# Reading an antibody interface with a DUF327 protein

The target is a DUF327 domain-containing protein from Bacillaceae: MEINKIANSPPVSSGKKAAPPLSPSVSFAELAAREQEKLRHERLRQLADDIERQGKKLAESRTVDDLRRYKQLVRQLLDEAVNHGLKLTEQYGFHWSGRSRVYHIVKTIDQKLLDVTNAVLEHERPRVDLLQALGEIQGLIVNLYT

The starting antibody Fv, numbered sequentially along each chain, is: VH: QVQLQESGPGLVKPSETLSLTCTVSGFSVNSYSVHWVRQAPGKGLEWLGVILSNGNTNYNTPFTSRLTISVDTSKNQFSLKLSSVTAADTAVYYCARSYIGAFDHWGQGTLVTVSS VL: EIVLTQSPDFQSVTPKEKVTITCRASQSVGDWLHWYQQKPDQSPKLLIKHATDLASGIPSRFSGSGSGTDFTLTINSLEAEDAATYYCQQGLSYPLTFGQGTKLEIK

Here is the predicted structure of the unmutated complex.
């Protein structure tokens, strides 16, 4: 049984600025969010994969160090998602209803990070299943880039 | 505990480069953006720019040619350099962490005076 | 660039009374408006984030309201320690901007 090589796409994180939009007839936030989603798709997908991988590691180890690393990756993705929205608004100068949606998703993820923290630090509290909390965060992350 | 602290020379001569350091602790520099904000004596707050958690920067329009913001992740330090300063650049300089667009933690500020 | 205009520039207020400060944006910022308190010789402190959300550790006498272009910071029962300058800030688009500030003093 051989191990297949995992093809990692190189991250497009080397300081490149987002390309100007090429969609001339549409300026409302949902179509602009789709164009921005395309440009950040690779980066956010890579971060989401790293988060999922770290989440599995945290689920096994339940250590404070793995918890810290998991939260760091999630917060990096949240920061990038929010700041991409700022950049898009600067370029197009429109009121972006997607920004409110992104904020609410981000706020929800932040609350769920508290659940993950409690699940790791309070092993004898069965109110929150660690795997369920990690899965919910992963689903919300997908909402940020779709 | 989240802390940010600015340091650097308090006096800079006109036409020279103002150089400041913001040392941070209690959070990962990879997880939050850090901004620089200044306040001229007796005046309001002026946003200078940001370095994002991914290393990208954005500068306020009047400063795009003079301002450089950078990070040294191994030292947990952010840097601000402002070239060709004049008396108009005399201000208290703050570094601040942002989370979801709000500046939730600020350094204590450092006064920089531009004078001959 | 989004200009934020606060009103009033200055207000002298009796303790225990209700205080309101307004912030008007030159174009809509949705709910991406934040409020800060700055006491003399101190750094700004976050009071309200995203128009209405009270920041950690801030007393409940502070509240924020509004969306779009018109925002209000309210202090429901003024304490002596609330003497400070208050700033609004928009986080919707670069460049990020602050209002000009509102100074509160105690009568």
């Amino acid at each position: 049984m051989e191990i297949n090589k995992i093809a990692n796409s190189p991250p497009v994180s080397s300081g490149k600025k987002a390309a100007p939009p090429l969609s001339p007839s549409v300026s409302f936030a949902e179509l602009a969010a789709r164009e921005q989603e395309k440009l950040r798709h690779e980066r956010l997908r890579q971060l989401a994969d790293d988060i999922e991988r770290q989440g599995k590691k945290l689920a096994e180890s339940r250590t404070v160090d793995d918890l810290r690393r998991y939260k760091q990756l999630v917060r990096q993705l949240l920061d990038e998602a929010v700041n991409h929205g700022l950049k898009l608004t600067e370029q197009y100068g429109f009121h972006w209803s997607g920004r409110s949606r992104v904020y609410h998703i981000v706020k929800t993820i932040d609350q769920k990070l508290l659940d993950v923290t409690n699940a790791v630090l309070e092993h004898e509290r069965p109110r929150v299943d660690l795997l369920q909390a990690l899965g919910e965060i992963q689903g919300l992350i997908v909402n940020l880039y779709t | 505990q989240v802390q940010l602290q600015e340091s650097g020379p308090g006096l800079v001569k006109p036409s020279e480069t103002l150089s400041l350091t913001c040392t941070v602790s209690g959070f990962s520099v990879n997880s939050y953006s850090v901004h620089w904000v200044r306040q001229a004596p007796g005046k309001g707050l002026e946003w200078l720019g940001v370095i994002l958690s991914n290393g990208n920067t954005n500068y306020n329009t009047p400063f795009t040619s003079r301002l450089t913001i950078s990070v040294d992740t191994s030292k947990n330090q952010f840097s601000l350099k402002l070239s060709s300063v004049t008396a108009a650049d005399t201000a208290v300089y703050y570094c601040a962490r942002s989370y979801i667009g709000a500046f939730d933690h600020w350094g204590q500020g450092t006064l920089v005076t531009v004078s001959s | 660039e989004i200009v934020l205009t606060q009103s009033p520039d200055f207000q002298s207020v009796t303790p225990k009374e209700k205080v309101t400060i307004t912030c008007r944006a030159s174009q809509s910022v949705g709910d991406w408006l934040h409020w800060y308190q700055q006491k003399p010789d101190q750094s700004p402190k976050l009071l309200i984030k995203h128009a209405t959300d009270l920041a950690s550790g801030i007393p409940s006498r502070f509240s924020g309201s509004g969306s779009g272009t018109d925002f209000t910071l309210t202090i429901n029962s003024l304490e002596a320690e609330d003497a400070a300058t208050y700033y609004c800030q928009q986080g919707l688009s670069y460049p990020l901007t602050f209002g000009q500030g509102t100074k509160l003093e105690i009568k």

Every structure and every effect on binding described here comes from a model's prediction, and none is measured.

## CDR-H1 and CDR-L3

What happens when heavy-chain S31H puts a ring in place of a small CDR-H1 side chain? The variant is less likely to bind, by the model, and the starting design remains the parent. Ser31 hydrogen-bonds to the backbone of target Gln72 and rests against target Arg75. With histidine the model finds no reliable placement, so we can only infer that the larger side chain fits poorly this close to the helix.

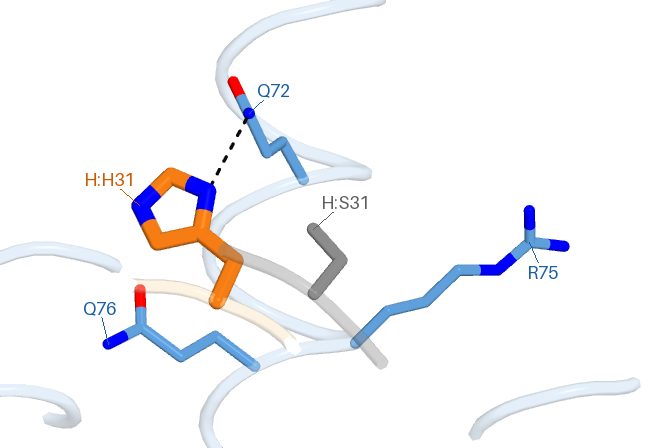
Heavy-chain S31H, with the old side chain in gray, the new one in orange, and target Gln72, Arg75 and Gln76 in blue. Here and below, any dashes link polar atoms that lie close in one sampled model; the description keeps to bonds found in a majority of the models.

And if light-chain G91S gives a CDR-L3 glycine a side chain? This is a predicted gain, and the variant becomes the parent. The backbone of Gly91 hydrogen-bonds to target Arg99, whereas Ser91 lacks that bond and only grazes target Leu86. Elsewhere, heavy-chain Tyr99 now meets target Arg75, and light-chain Tyr94 meets target Lys87. Serine allows fewer backbone shapes than glycine, so the benefit may lie in how the loop settles.

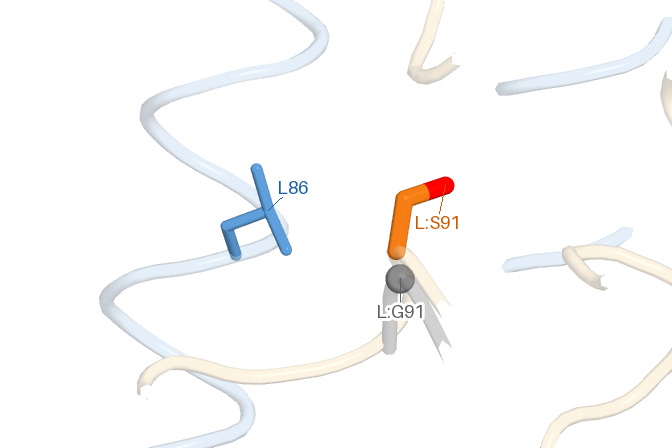
Light-chain G91S, shown with target Leu86.

How does proline fare further along the loop, in light-chain Y94P? It comes out far behind in the prediction. The parent's Tyr94 lies against target Leu86, Lys87 and Glu90, while the proline variant cannot be placed with confidence. Proline both removes the aromatic ring and constrains the backbone, and either change could be responsible.

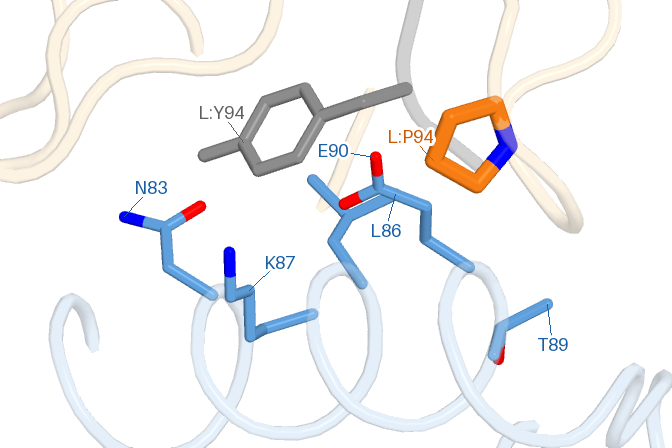
Light-chain Y94P, shown with target Asn83, Leu86, Lys87, Thr89 and Glu90.

What about valine at the same position, light-chain Y94V? This too is a large predicted loss, again without a trustworthy structure. Valine is hydrophobic and keeps an ordinary backbone, so proline's peculiar geometry cannot account for both results. The likelier reading is that this stretch of target helix needs the reach and broad face of Tyr94, which stays.

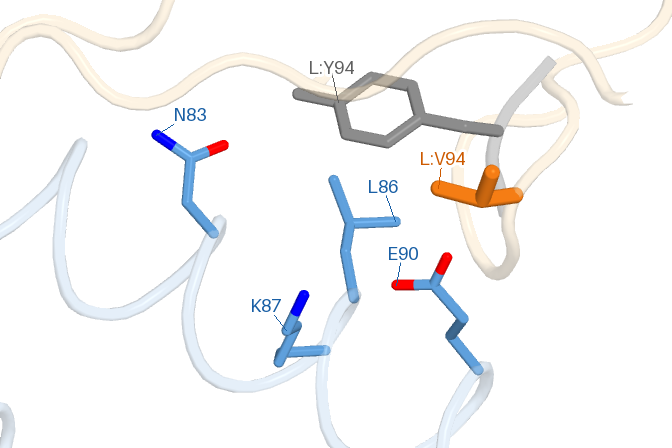
Light-chain Y94V, shown with target Asn83, Leu86, Lys87 and Glu90.

What does valine do in place of a nearby leucine, in light-chain L92V? The variant is far more likely to bind, by the model, and becomes the parent, carrying G91S with it. Leu92 leans on target Thr89 and Arg99. Val92 instead sits against target Tyr103, and its backbone hydrogen-bonds to both Thr89 and Tyr103.

Other light-chain residues join in: Trp32 reaches target Lys107, Ser93 bonds to the backbone of target Glu90, and Leu96 meets target Leu86. The shorter side chain may let the loop seat more closely, apparently outweighing the loss of heavy-chain Ser53's hydrogen bonds to target Asp79.

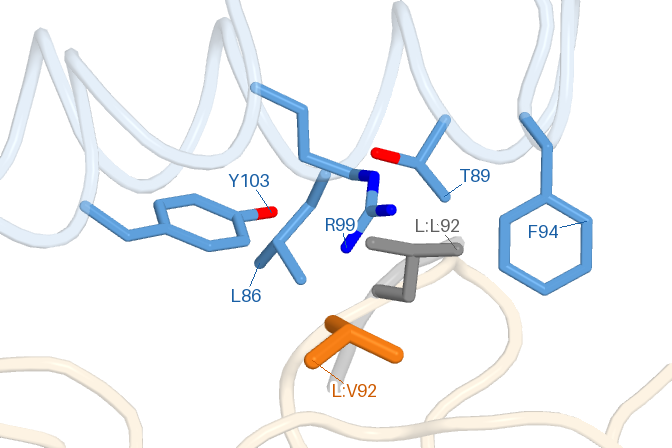
Light-chain L92V, shown with target Leu86, Thr89, Phe94, Arg99 and Tyr103.

## Along CDR-H2

What follows when heavy-chain N54S shortens a polar side chain in CDR-H2? The result is a predicted loss, so asparagine stays. In this parent Asn54 has no consistent partner on the target, and Ser54 merely brushes target Arg43. Hydrogen bonds disappear elsewhere, between heavy-chain Tyr32 and target Arg75 and between the light-chain Val92 backbone and target Tyr103. A small shift of the whole binder is possible, but the local contacts do not explain the result.

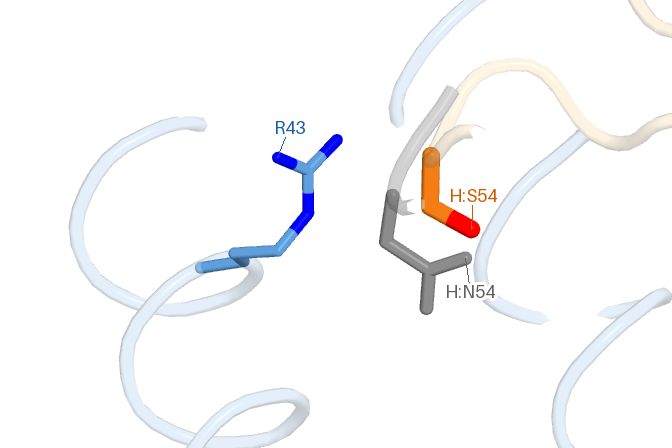
Heavy-chain N54S, shown with target Arg43.

Suppose heavy-chain L52T trades a leucine in this loop for a smaller, polar residue: which way does it go? It comes out ahead in the prediction and joins G91S and L92V in the parent. Thr52 rests on target Asn83 just as leucine does. The difference is next door, where heavy-chain Ser53 settles against target Asp79 and recovers its backbone and side-chain hydrogen bonds to it. Threonine plausibly leaves its neighbour more room to approach the carboxylate.

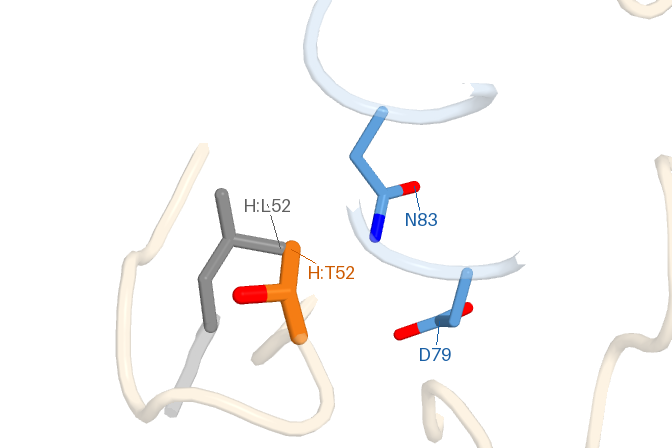
Heavy-chain L52T, shown with target Asp79 and Asn83.

What is a positive charge worth at the far end of CDR-H2, in heavy-chain N58R? The prediction is about level, and the parent is kept. Asn58 hardly reaches target Glu90, while the longer Arg58 forms a salt bridge with it. However, light-chain Trp32 loses target Lys107, and light-chain Val92 loses both its packing and its hydrogen bond with target Tyr103. The new ion pair and these losses may simply cancel.

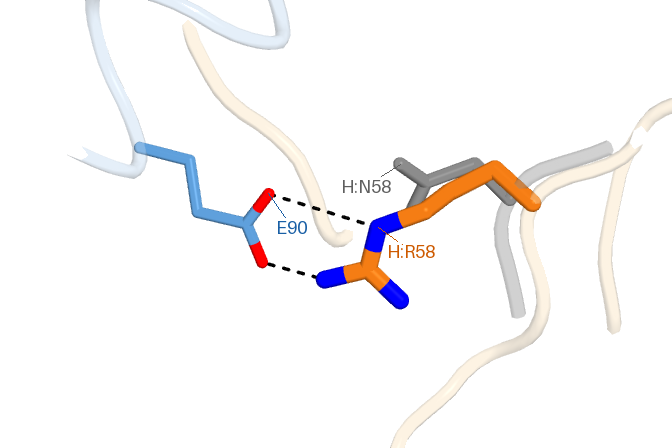
Heavy-chain N58R, shown with target Glu90.

## The second loop of each chain

And a negative charge in CDR-L2, from light-chain H50D? By the model, this variant is far less likely to bind. The parent's His50 lies against target Lys107, so one might expect aspartate to pair with that lysine. Instead the antibody adopts a different pose, with Asp50 bridging to target Arg43 and sitting near the like charge of target Glu80. The acid seems to suit the original arrangement poorly, and histidine is retained.

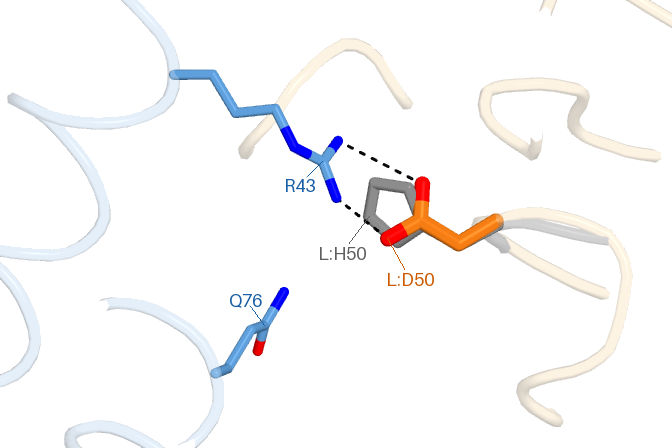
Light-chain H50D, with the old binder laid onto the new pose and target Arg43 and Gln76 drawn.

Back in CDR-H2, how does the largest side chain fare, in heavy-chain N54W? It brings neither a predicted gain nor a loss, and is not carried forward. In the current parent Asn54 touches target Glu80. Trp54 spreads over target Arg40, Arg43, Leu44, Leu47 and Glu80, bonds through its backbone to Arg43, and hydrogen-bonds to the backbone of target Gln76.

Meanwhile heavy-chain Ser33 loses its backbone bond to target Asp79, and light-chain Val92 no longer packs against target Tyr103. Covering more surface here appears to come at the expense of the existing fit.

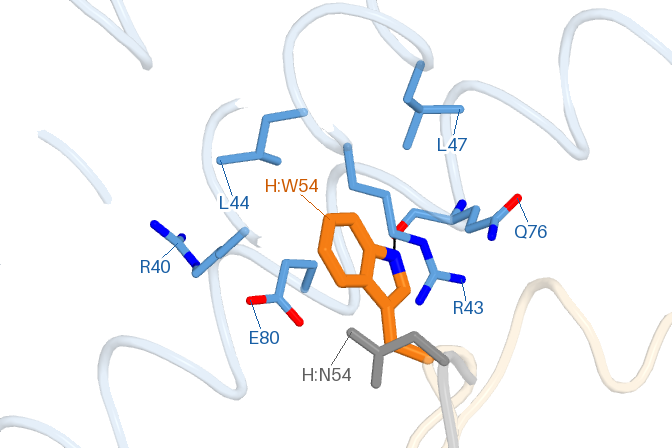
Heavy-chain N54W, shown with target Arg40, Arg43, Leu44, Leu47, Gln76 and Glu80.

## The first loops and the end of CDR-L3

What if heavy-chain S33K places a long, positive side chain in CDR-H1? The predicted loss is large. Ser33 hydrogen-bonds to target Asp79 and Asn83, and its backbone also bonds to Asp79. Lysine might look like a natural partner for that acid, yet the model gives no dependable structure for the variant. Probably the site needs a short hydroxyl at close range and has no room for lysine.

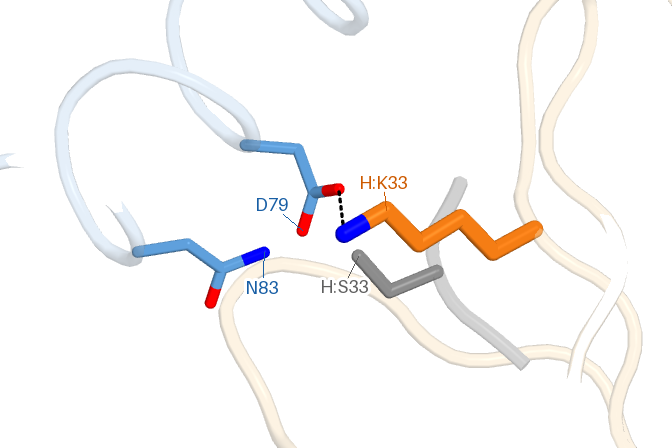
Heavy-chain S33K, shown with target Asp79 and Asn83.

Does the position of a branch matter at the end of CDR-L3, in light-chain L96I? The variant is about as likely to bind as the parent, by the model, and leucine stays. Both isomers lie against target Leu86, which suggests that this hydrophobic contact accepts either shape.

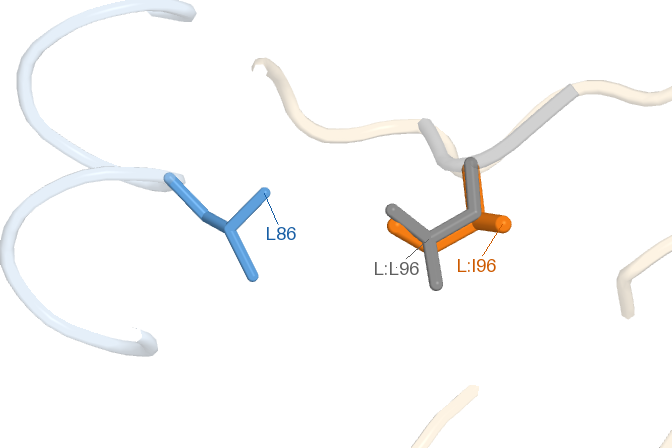
Light-chain L96I, shown with target Leu86.

What comes of removing an acidic side chain from CDR-L1, with light-chain D31G? The prediction hardly moves, and the parent stands. Asp31 forms a salt bridge with target Lys107, whereas Gly31 only skims target Tyr103. Light-chain Trp32 also loses Lys107, and light-chain Val92 loses its hold on Tyr103. But light-chain Asp53 takes up a salt bridge with the same lysine, so one acid may be covering for the other.

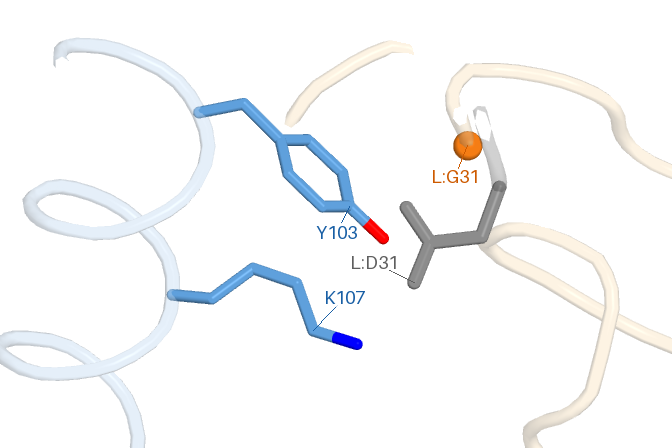
Light-chain D31G, shown with target Tyr103 and Lys107.

How about a smaller aromatic at the next position, light-chain W32F? It finishes roughly even in the prediction and is not adopted. Trp32 touches target Val82, Tyr103 and Lys107, and Phe32 keeps only Tyr103. Backbone hydrogen bonds from light-chain Val92 to target Tyr103 and from light-chain Tyr94 to target Leu86 also go. The ring contact with Tyr103 may be the important one, though the contacts do not show why the others cost so little.

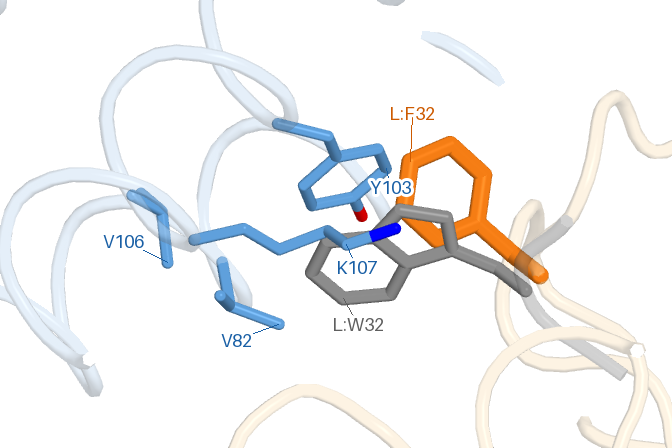
Light-chain W32F, shown with target Val82, Tyr103, Val106 and Lys107.

What changes when heavy-chain Y32F takes the hydroxyl off a CDR-H1 ring? Predicted binding is essentially unchanged, so tyrosine remains. In this parent Tyr32 makes only glancing contact with target Arg75 and Asp79, and Phe32 rests against Arg75. The hydrogen bond that Tyr32 makes to Arg75 in the starting design is already absent, so the hydroxyl probably has little to contribute.

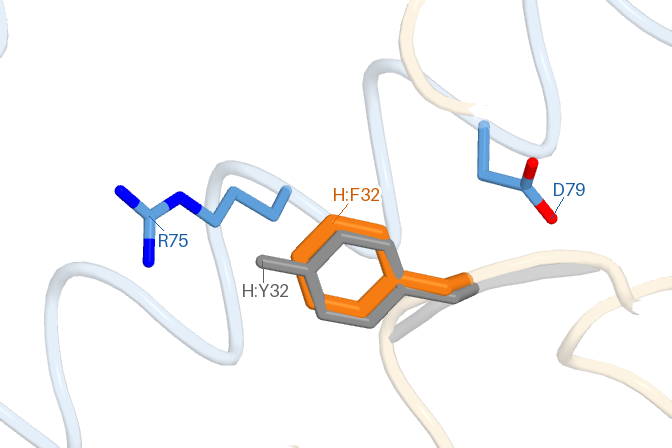
Heavy-chain Y32F, shown with target Arg75 and Asp79.

## The whole interface

The best design of the series combines light-chain G91S/L92V with heavy-chain L52T. It comes out far ahead of the start in the prediction, with a confidently modelled interface, and its sequence is: VH: QVQLQESGPGLVKPSETLSLTCTVSGFSVNSYSVHWVRQAPGKGLEWLGVITSNGNTNYNTPFTSRLTISVDTSKNQFSLKLSSVTAADTAVYYCARSYIGAFDHWGQGTLVTVSS VL: EIVLTQSPDFQSVTPKEKVTITCRASQSVGDWLHWYQQKPDQSPKLLIKHATDLASGIPSRFSGSGSGTDFTLTINSLEAEDAATYYCQQSVSYPLTFGQGTKLEIK

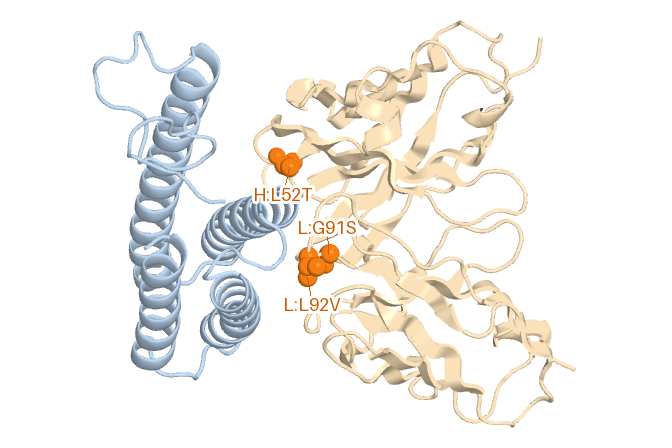
The whole final complex, with the target in pale blue, the binder in pale orange, and the side chains that differ from the start as orange spheres.

What, then, does this target want from a binder? Around target Asp79 and Asn83, the predictions favor small polar residues: heavy-chain Ser33 and Ser53 to make hydrogen bonds, with threonine at position 52 beside them. They also favor serine at heavy-chain 31, against target Gln72. Heavy-chain Tyr99 and Ile100 together cover target Arg75, Val106 and Asp110, although no variant tests them.

Along target Leu86 to Glu90, the predictions favor a CDR-L3 with serine at 91, a compact valine at 92, tyrosine at 94, and leucine or isoleucine at 96. Near target Tyr103 and Lys107, they accept tryptophan or phenylalanine at light-chain 32, and a salt bridge from either light-chain Asp31 or Asp53.

The mutations to avoid, by the model, are histidine at heavy-chain 31, lysine at heavy-chain 33, serine at heavy-chain 54, aspartate at light-chain 50, and proline or valine at light-chain 94. An added salt bridge or a broad aromatic patch in CDR-H2 brings no predicted gain when contacts elsewhere give way, so the predictions favor side chains that let both chains sit against the target together.